# Nanobody replacements against a RimJ/RimL acetyltransferase

The target was a RimJ/RimL family protein N-acetyltransferase from Bacteroidota, possibly a single domain of the full protein. Its site consisted of a largely hydrophobic patch of helix and strand residues, bordered by loops rich in charged side chains.

Target sequence: MKKIVETERLVLAEAEVKDYPFFRKLLNSPNWIQFIGDRGVKTNQQAKDYIKSNLIASYKNNGYGLYKMCLKSSLEPIGICGLVKRDYLDDPDIGFAILPEQEGKGYTHEASLSILAYGKEKLKLPRILAITTDENIGSQKLIRKIGLLENGTIKPKTDKEEYLLFST

The binder was a nanobody (VHH) of 120 residues, numbered here sequentially rather than by an antibody scheme.

Starting sequence: QVQLQESGGGLVQAGGSLRLSCAASGSISSFNAMDWDRQAPGKQRELVATISSSGSTDYADSVKGRFTISRDNAKNTVYLQMNSLKPEDTAVYYCNAVNYAPGIEDIRYWGQGTQVTVSS

The predicted pose of the binder on its target:
């Protein structure tokens, strides 16, 4: 396990292929389907491929990515939190998702604050962004609570829907 | 999960033309965009052309005016028409499909690639 940050209750670490049962569960959770969409990750092999192609590749290519969010006491993974590189943004954006049974306990807020500090202090990022949709009120509240300010909207290079844009 | 298969690569003389095809195992209209990337030996992969689900296109500066991306939703196929080819266009060309995902990484599905070699 490659630890990136520790918080009061959490360890954030790089995802590993062996984490596929957790990622299969997370990517099929109700909030993931509702706000992110069904990505077709239905089998164990598809979950392993997702980890390799989306998570591990990002750590390798960018020096950061989405980390598994684990309870410190059990090392049980409960969500993800980290930084994302996008070809249509000039700076990384913070991203997060959590299992429904772990919502409402302040874990995502705790992890997000630690990721902001890590990005600023360790990675020397001058700015960290966040993007979300109008419909995702929970994400908007969390983004504001960790201190990001509204900075208009952003549309990917194609004619995709506009996303709300926030900045440090 | 979608599978992408490129075809139409080959050897061509400078000034010539090639048309690449990318056949998808599922509906390409379900993706936010379809892209062609290329990677020359010893170089980083670069975006060449993109086409959105609505048909909007964009191109790398190095290929503008020479390359045209298009799509046929009924055949679930994306094309790259490459005209006025130069030796610098020599690369493996990769088709990929992308869904943008605020709050997590964008998700891409990649084809295996097709070789294009432009001889002087």
């Amino acid at each position: 396990m490659k630890k990136i940050v520790e918080t009061e209750r959490l360890v954030l670490a790089e995802a590993e292929v062996k984490d596929y049962p957790f990622f299969r569960k997370l990517l099929n959770s109700p909030n993931w389907i509702q706000f992110i969409g069904d990505r077709g990750v239905k089998t164990n092999q598809q979950a392993k491929d997702y980890i390799k192609s989306n998570l591990i590749a990002s750590y390798k290519n960018n020096g950061y990515g989405l980390y598994k969010m684990c309870l410190k006491s059990s090392l049980e993974p409960i969500g993800i939190c980290g930084l994302v590189k996008r070809d249509y943004l000039d700076d990384p954006d913070i991203g997060f998702a959590i299992l429904p049974e772990q919502e409402g306990k302040g874990y995502t807020h705790e992890a997000s604050l630690s990721i902001l500090a890590y990005g600023k202090e360790k990675l020397k990022l001058p700015r960290i962004l966040a993007i979300t949709t109008d419909e995702n009120i929970g994400s908007q509240k969390l983004i504001r609570k960790i201190g990001l300010l509204e900075n208009g909207t952003i549309k990917p290079k194609t004619d995709k829907e506009e996303y709300l844009l926030f900045s440090t | 999960q979608v599978q992408l298969q490129e075809s139409g690569g080959g050897l061509v003389q400078a000034g010539g033309s090639l048309r690449l095809s990318c056949a998808a195992s599922g509906s390409i209209s379900s993706f936010n965009a379809m892209d062609w990337d290329r990677q020359a030996p010893g170089k980083q992969r670069e975006l060449v052309a993109t086409i959105s689900s609505s048909g909007s296109t964009d191109y790398a500066d190095s290929v503008k005016g020479r390359f045209t991306i298009s799509r046929d939703n009924a055949k679930n196929t994306v094309y790259l028409q490459m005209n006025s080819l130069k030796p610098e266009d020599t690369a493996v060309y990769y088709c990929n499909a992308v869904n943008y995902a605020p709050g997590i990484e964008d998700i891409r599905y990649w084809g295996q690639g097709t070789q294009v070699t432009v001889s002087s």

All structures and binding effects were computed, not measured, and may be mistaken.

In the starting model, the binder's CDR3 loop reached the hydrophobic patch around target Trp32, Ile36 and Phe96 and formed salt bridges with target Arg86 and Asp87. CDR2 rested against target Asp159. Each step was made from, and compared with, the best design so far, called the current lead.

## The tip of CDR3

Step 1 combined Gly103Leu and Ile104Leu, which increased the binder's predicted affinity for the target. Gly103 had offered only a backbone hydrogen bond to target Phe96. Leu103 kept it and laid a side chain against target Ile36, Phe96 and Ser139. Leu104 stayed on target Trp32 and Ile36 while exchanging Leu66 for Arg39 and Ile80. Burying more nonpolar surface probably outweighed the loss of CDR2 hydrogen bonds to target Asp159, although neither replacement could be credited alone. Both were carried forward.

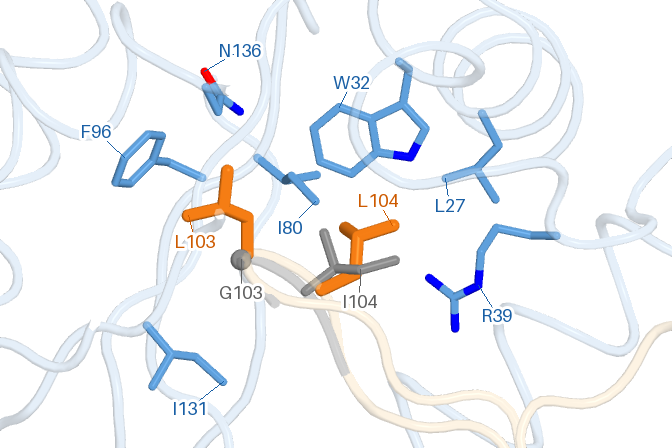
Gly103Leu and Ile104Leu near target Trp32, Ile80 and Phe96, with old side chains in gray, new ones in orange and target residues in blue. Each close-up shows one of several predicted models, with close polar atoms joined by dashes; the text follows the consensus of the predictions, so the two can differ.

Step 2 made Glu105Gly, and binding was predicted to improve. Glu105 had hydrogen-bonded to target Tyr50 and leaned on target Asn54, whereas glycine retained only the backbone bond to target Arg39. Neighboring backbone bonds also rearranged, with binder Leu104 switching from target Arg86 to Arg39. The long glutamate may have fitted awkwardly enough to cost more than its contacts returned. Gly105 joined the current lead.

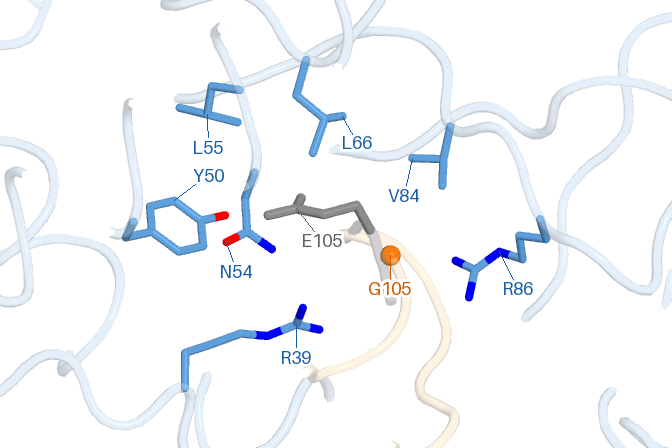
Glu105Gly beside target Arg39, Tyr50 and Asn54.

Step 3 paired Tyr100Arg with Leu104Pro, giving a variant predicted to associate far less readily than the current lead. Tyr100 had lain against target Tyr88, Pro156 and Lys157, and Leu104 had occupied the hydrophobic patch. The variant could not be placed reliably on the target, so there were no new contacts to interpret. Proline restricts the backbone and lacks an amide hydrogen, while arginine could have brought positive charge near target Lys157. Either might have been responsible, and neither was kept.

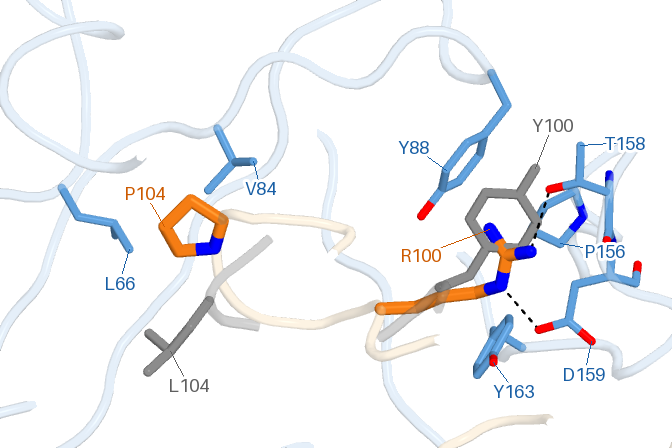
Tyr100Arg and Leu104Pro with target Leu66, Tyr88, Pro156 and Tyr163.

## CDR3 and the neighboring CDR1 and CDR2 loops

Step 4 introduced Ser54Arg in CDR2 and Tyr100Phe in CDR3; the modelled binder now bound far less readily. Binder Ser54 had only grazed target Asp159, and the arginine found no lasting partner. Phe100 remained on target Tyr88 but left Pro156 and Lys157, and its backbone bond moved from target Tyr163 to Arg39. These changes did not reveal which replacement caused so large a loss. The pair was dropped.

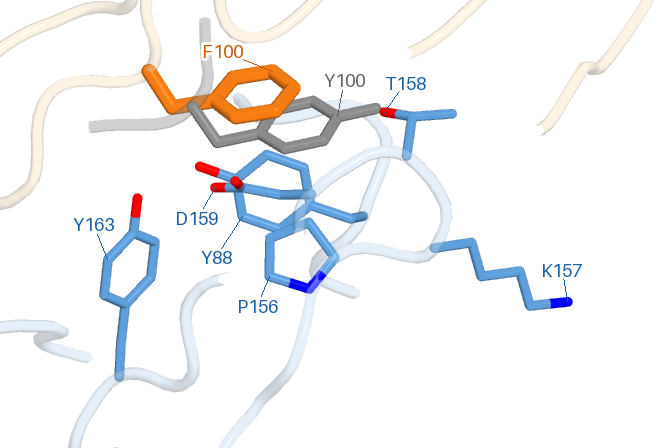
Tyr100Phe near target Tyr88, Pro156, Lys157 and Tyr163.

Step 5 set Leu103His against the current lead, and the variant bound more weakly in the prediction. Histidine preserved contact with target Trp32 and Phe96 and hydrogen-bonded to target Ser139, but lost the leucine's contact with target Ile36. The polar imidazole probably supplied too little hydrophobic surface for this spot, even with its new bond. Leu103 stayed.

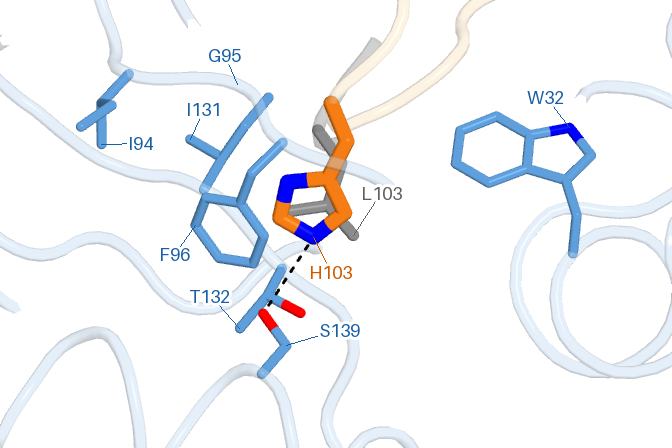
Leu103His among target Trp32, Phe96 and Ser139.

In step 6, the CDR1 variant Asp35Glu was expected to bind about as well as the current lead. Binder Asp35 had sat near the similarly negative target Asp87, while glutamate made no consistent contact with the target. Any repulsion relieved was apparently minor, and the replacement was not adopted.

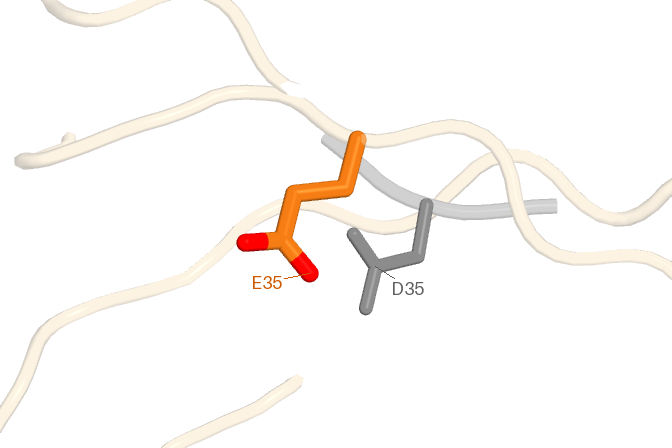
Asp35Glu, with no target residue close enough to be drawn.

Step 7 returned to the CDR3 tip with Leu104Phe, which decreased predicted affinity. Leucine had nestled among target Ile36, Leu66, Ile80, Phe96 and Ala97. Phenylalanine reached target Trp32 but held only Ile80 from that group, and its backbone bond moved from target Arg39 to Arg86. The rigid ring seemed to fit this hollow less well than a branched aliphatic chain. Leu104 was retained.

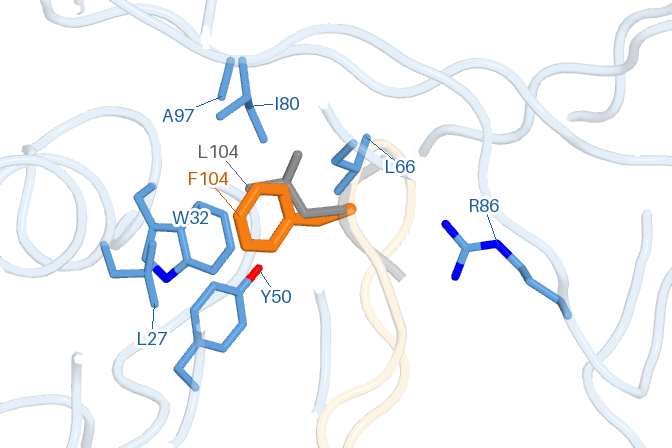
Leu104Phe surrounded by target Trp32, Leu66, Ile80 and Ala97.

Step 8 placed Ser52Lys in CDR2, and binding was predicted to be severely compromised. The small serine had just brushed target Asp159. Lysine instead pressed against target Lys157, bringing like charges together, and the binder shifted on the target. Repulsion and added bulk were both plausible causes, since this target loop carried lysines alongside its acidic residues. The current lead stood.

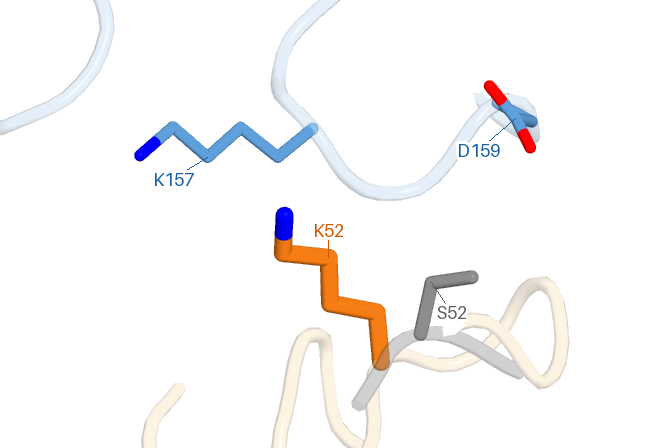
Ser52Lys next to target Lys157 and Asp159.

Step 9 joined Ser30Ala in CDR1 with Leu103Tyr in CDR3, and this variant was computed to associate about as readily as the current lead. Binder position 30 had no stable contact before or after. Tyr103 kept the leucine's contacts with target Ile36, Phe96 and Ser139, traded target Trp32 for Phe35, and hydrogen-bonded to target Thr132 and Asn136. There appeared to be room for a large ring, but the added bonds came with no net gain. Neither replacement was kept.

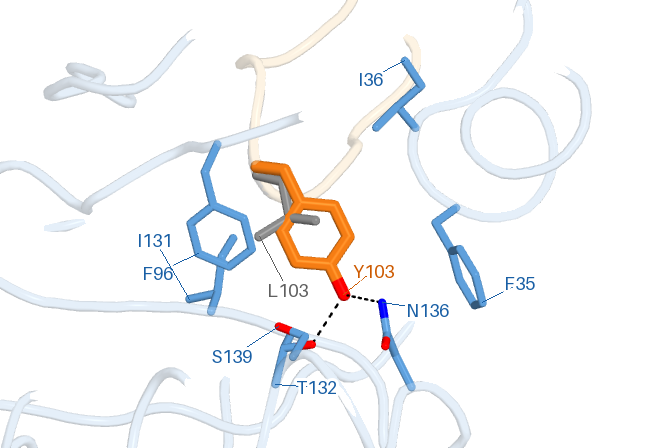
Leu103Tyr with target Phe35, Phe96, Thr132 and Asn136.

## The flanks of CDR3

Step 10 brought in Ser30Pro and Asp106Ser; the binder was now predicted to bind far less readily. Asp106 had formed a salt bridge with target Arg86 and a hydrogen bond with target Tyr88. Ser106 bonded to target Asp159 instead, with the binder in a different orientation. Loss of the charged anchor was the likelier cause, although Pro30, which had no steady partner on the target, might have distorted CDR1. Both were discarded.

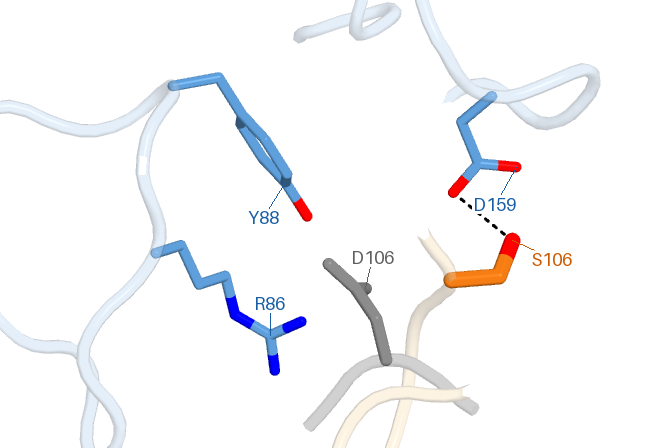
Asp106Ser with target Arg86, Tyr88 and Asp159.

Step 11 compared Gly105Asp with the current lead, and their predicted binding was about the same. Aspartate kept the backbone bond to target Arg39, added a salt bridge to it, and hydrogen-bonded to target Tyr50 and Asn54. The cost of stripping water from a carboxylate, together with rearranged backbone bonds nearby, may have cancelled these gains. Read alongside step 2, this suggested that glutamate's drawback had been length more than charge. Gly105 remained.

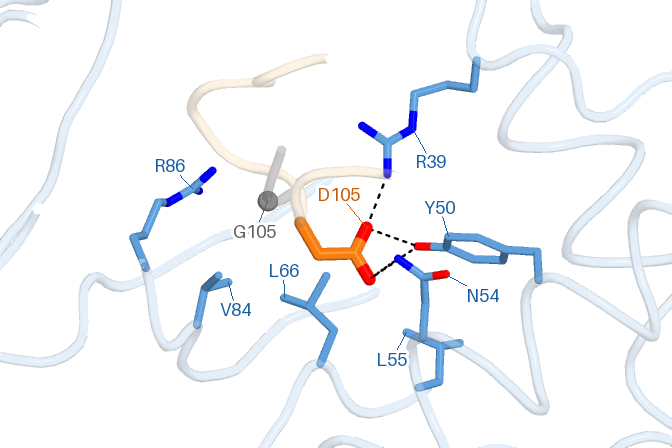
Gly105Asp beside target Arg39, Tyr50, Asn54 and Leu66.

In step 12, the Tyr100Leu variant was expected to bind roughly as well as the current lead. Leucine still met target Tyr88 and Pro156, left Lys157, and rested against target Tyr163 without the former backbone bond. A sizeable hydrophobic side chain therefore seemed sufficient here, with or without a ring. The current lead was unchanged.

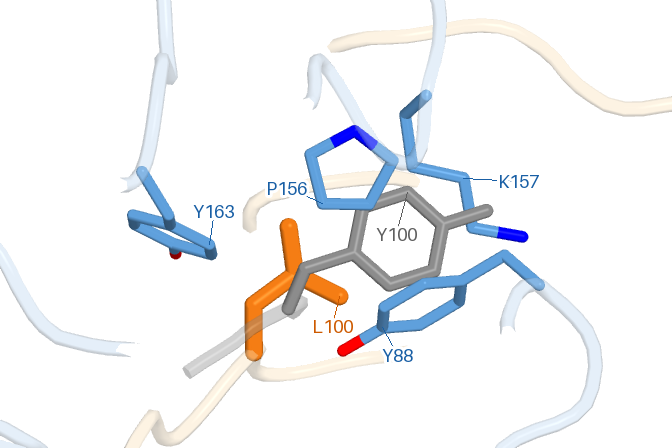
Tyr100Leu near target Tyr88, Pro156 and Tyr163.

Step 13 made Ile107Val, which lowered the computed affinity. Isoleucine had covered target Gly37 and Arg39, but valine, one carbon smaller, reached only Arg39. Reduced coverage of that loop was a plausible explanation, and a new contact between binder Gln1 and target Gln46 evidently did not compensate. Ile107 was kept.

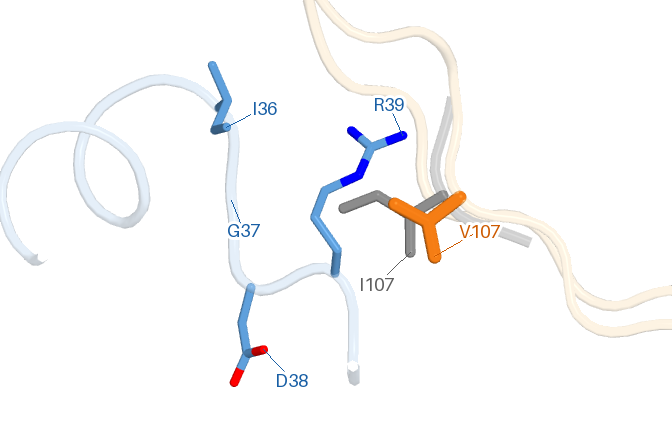
Ile107Val alongside target Ile36, Gly37, Asp38 and Arg39.

Step 14 combined Tyr100Phe and Ala101Val, and binding was predicted to improve. Phe100 reproduced the tyrosine's contacts with target Tyr88, Pro156, Lys157 and Tyr163, and Val101 maintained the backbone bond to target Arg86. Elsewhere, binder Asp35 gained a salt bridge with target Lys157, and binder Gln1 engaged target Gln46. The unchanged local contacts did not explain the gain, though the β-branched valine may have steadied the loop. Tyr100Phe had also been part of step 4, so its partner replacement seemed to matter. Both entered the current lead.

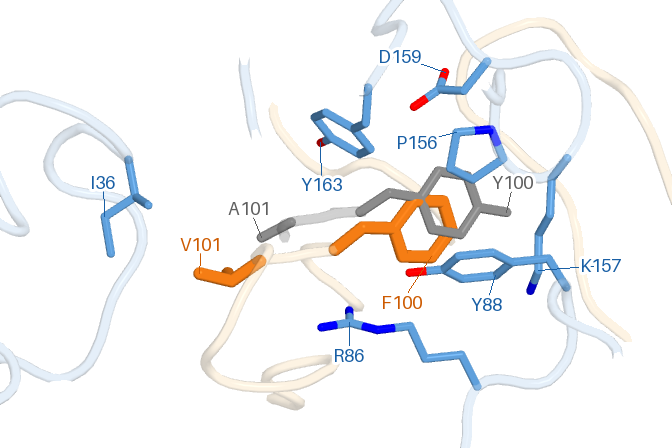
Tyr100Phe and Ala101Val with target Ile36, Arg86, Tyr88 and Pro156.

## The base of CDR3

Step 15 paired Asn99Ser with Phe100Ser, yielding a variant predicted to associate far less readily than the current lead. Ser99 still hydrogen-bonded to target Arg39 but no longer lay against it. Ser100 bonded to target Arg86 and Tyr88 while giving up the ring's contacts with target Pro156 and Lys157. The new polar bonds probably could not make up for the lost hydrophobic surface, although the effects of the two serines were not separated. Neither was carried forward.

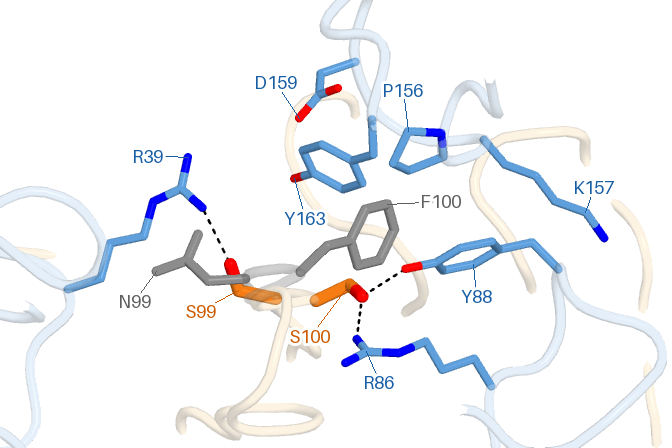
Asn99Ser and Phe100Ser with target Arg39, Arg86, Tyr88 and Pro156.

Step 16 introduced Tyr109Arg; the modelled binder now bound more readily. Arginine hydrogen-bonded to the backbone of target Arg39 and Gly40, just as tyrosine had. Farther away, binder Ser52 and Ser54 gained contacts with target Asp159, while some CDR3 contacts lapsed. A guanidinium group may suit backbone carbonyls better than a hydroxyl does, but the contacts alone did not settle the reason. Arg109 was kept.

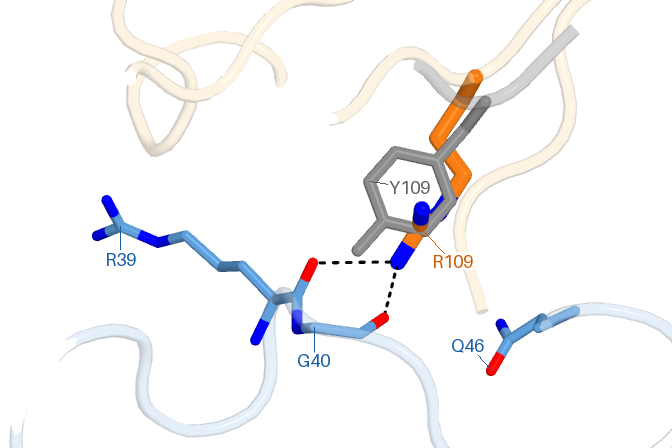
Tyr109Arg beside target Arg39, Gly40 and Gln46.

## The whole interface

The best design carried Tyr100Phe, Ala101Val, Gly103Leu, Ile104Leu, Glu105Gly and Tyr109Arg, all in CDR3. It was predicted to bind far better than the starting nanobody, and its interface was modelled with confidence.

Final sequence: QVQLQESGGGLVQAGGSLRLSCAASGSISSFNAMDWDRQAPGKQRELVATISSSGSTDYADSVKGRFTISRDNAKNTVYLQMNSLKPEDTAVYYCNAVNFVPLLGDIRRWGQGTQVTVSS

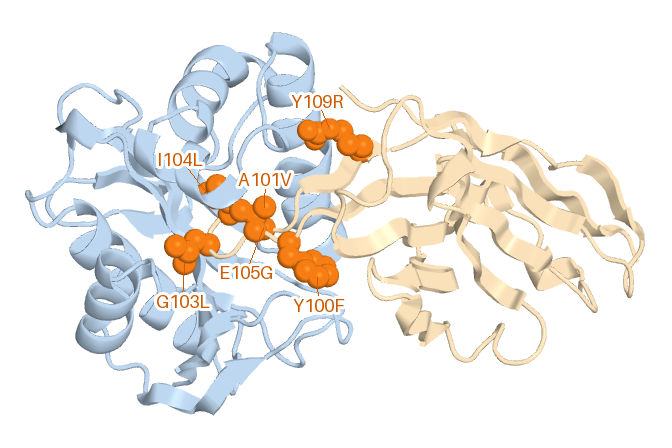
The final complex, with the target in pale blue, the binder in pale orange and side chains that differ from the start as orange spheres.

The predictions favored a hydrophobic CDR3 stretch from binder position 100 to 104. Position 100 suited a large, mostly nonpolar side chain against target Tyr88 and Pro156, and did best as phenylalanine paired with Val101. Pro102, never varied, lay against target Ile131 and Tyr163. Position 103 accepted leucine or tyrosine beside target Phe96, while 104 preferred leucine to phenylalanine near target Ile80.

Around that core, the predictions favored glycine or aspartate over glutamate at binder position 105, isoleucine over valine at 107, and arginine at 109 facing the target backbone. The best design also preserved the salt bridges from binder Asp106 to target Arg86 and from binder Arg108 to target Asp87, along with small CDR2 serines beside target Asp159.

The predictions argued against histidine at binder position 103 and lysine at 52, next to target Lys157. With less certainty, because they appeared only in pairs, they also disfavored arginine at 54 or 100, proline at 30 or 104, and serine at 99, 100 or 106. Overall, they favored well-fitted nonpolar side chains over additional hydrogen bonds.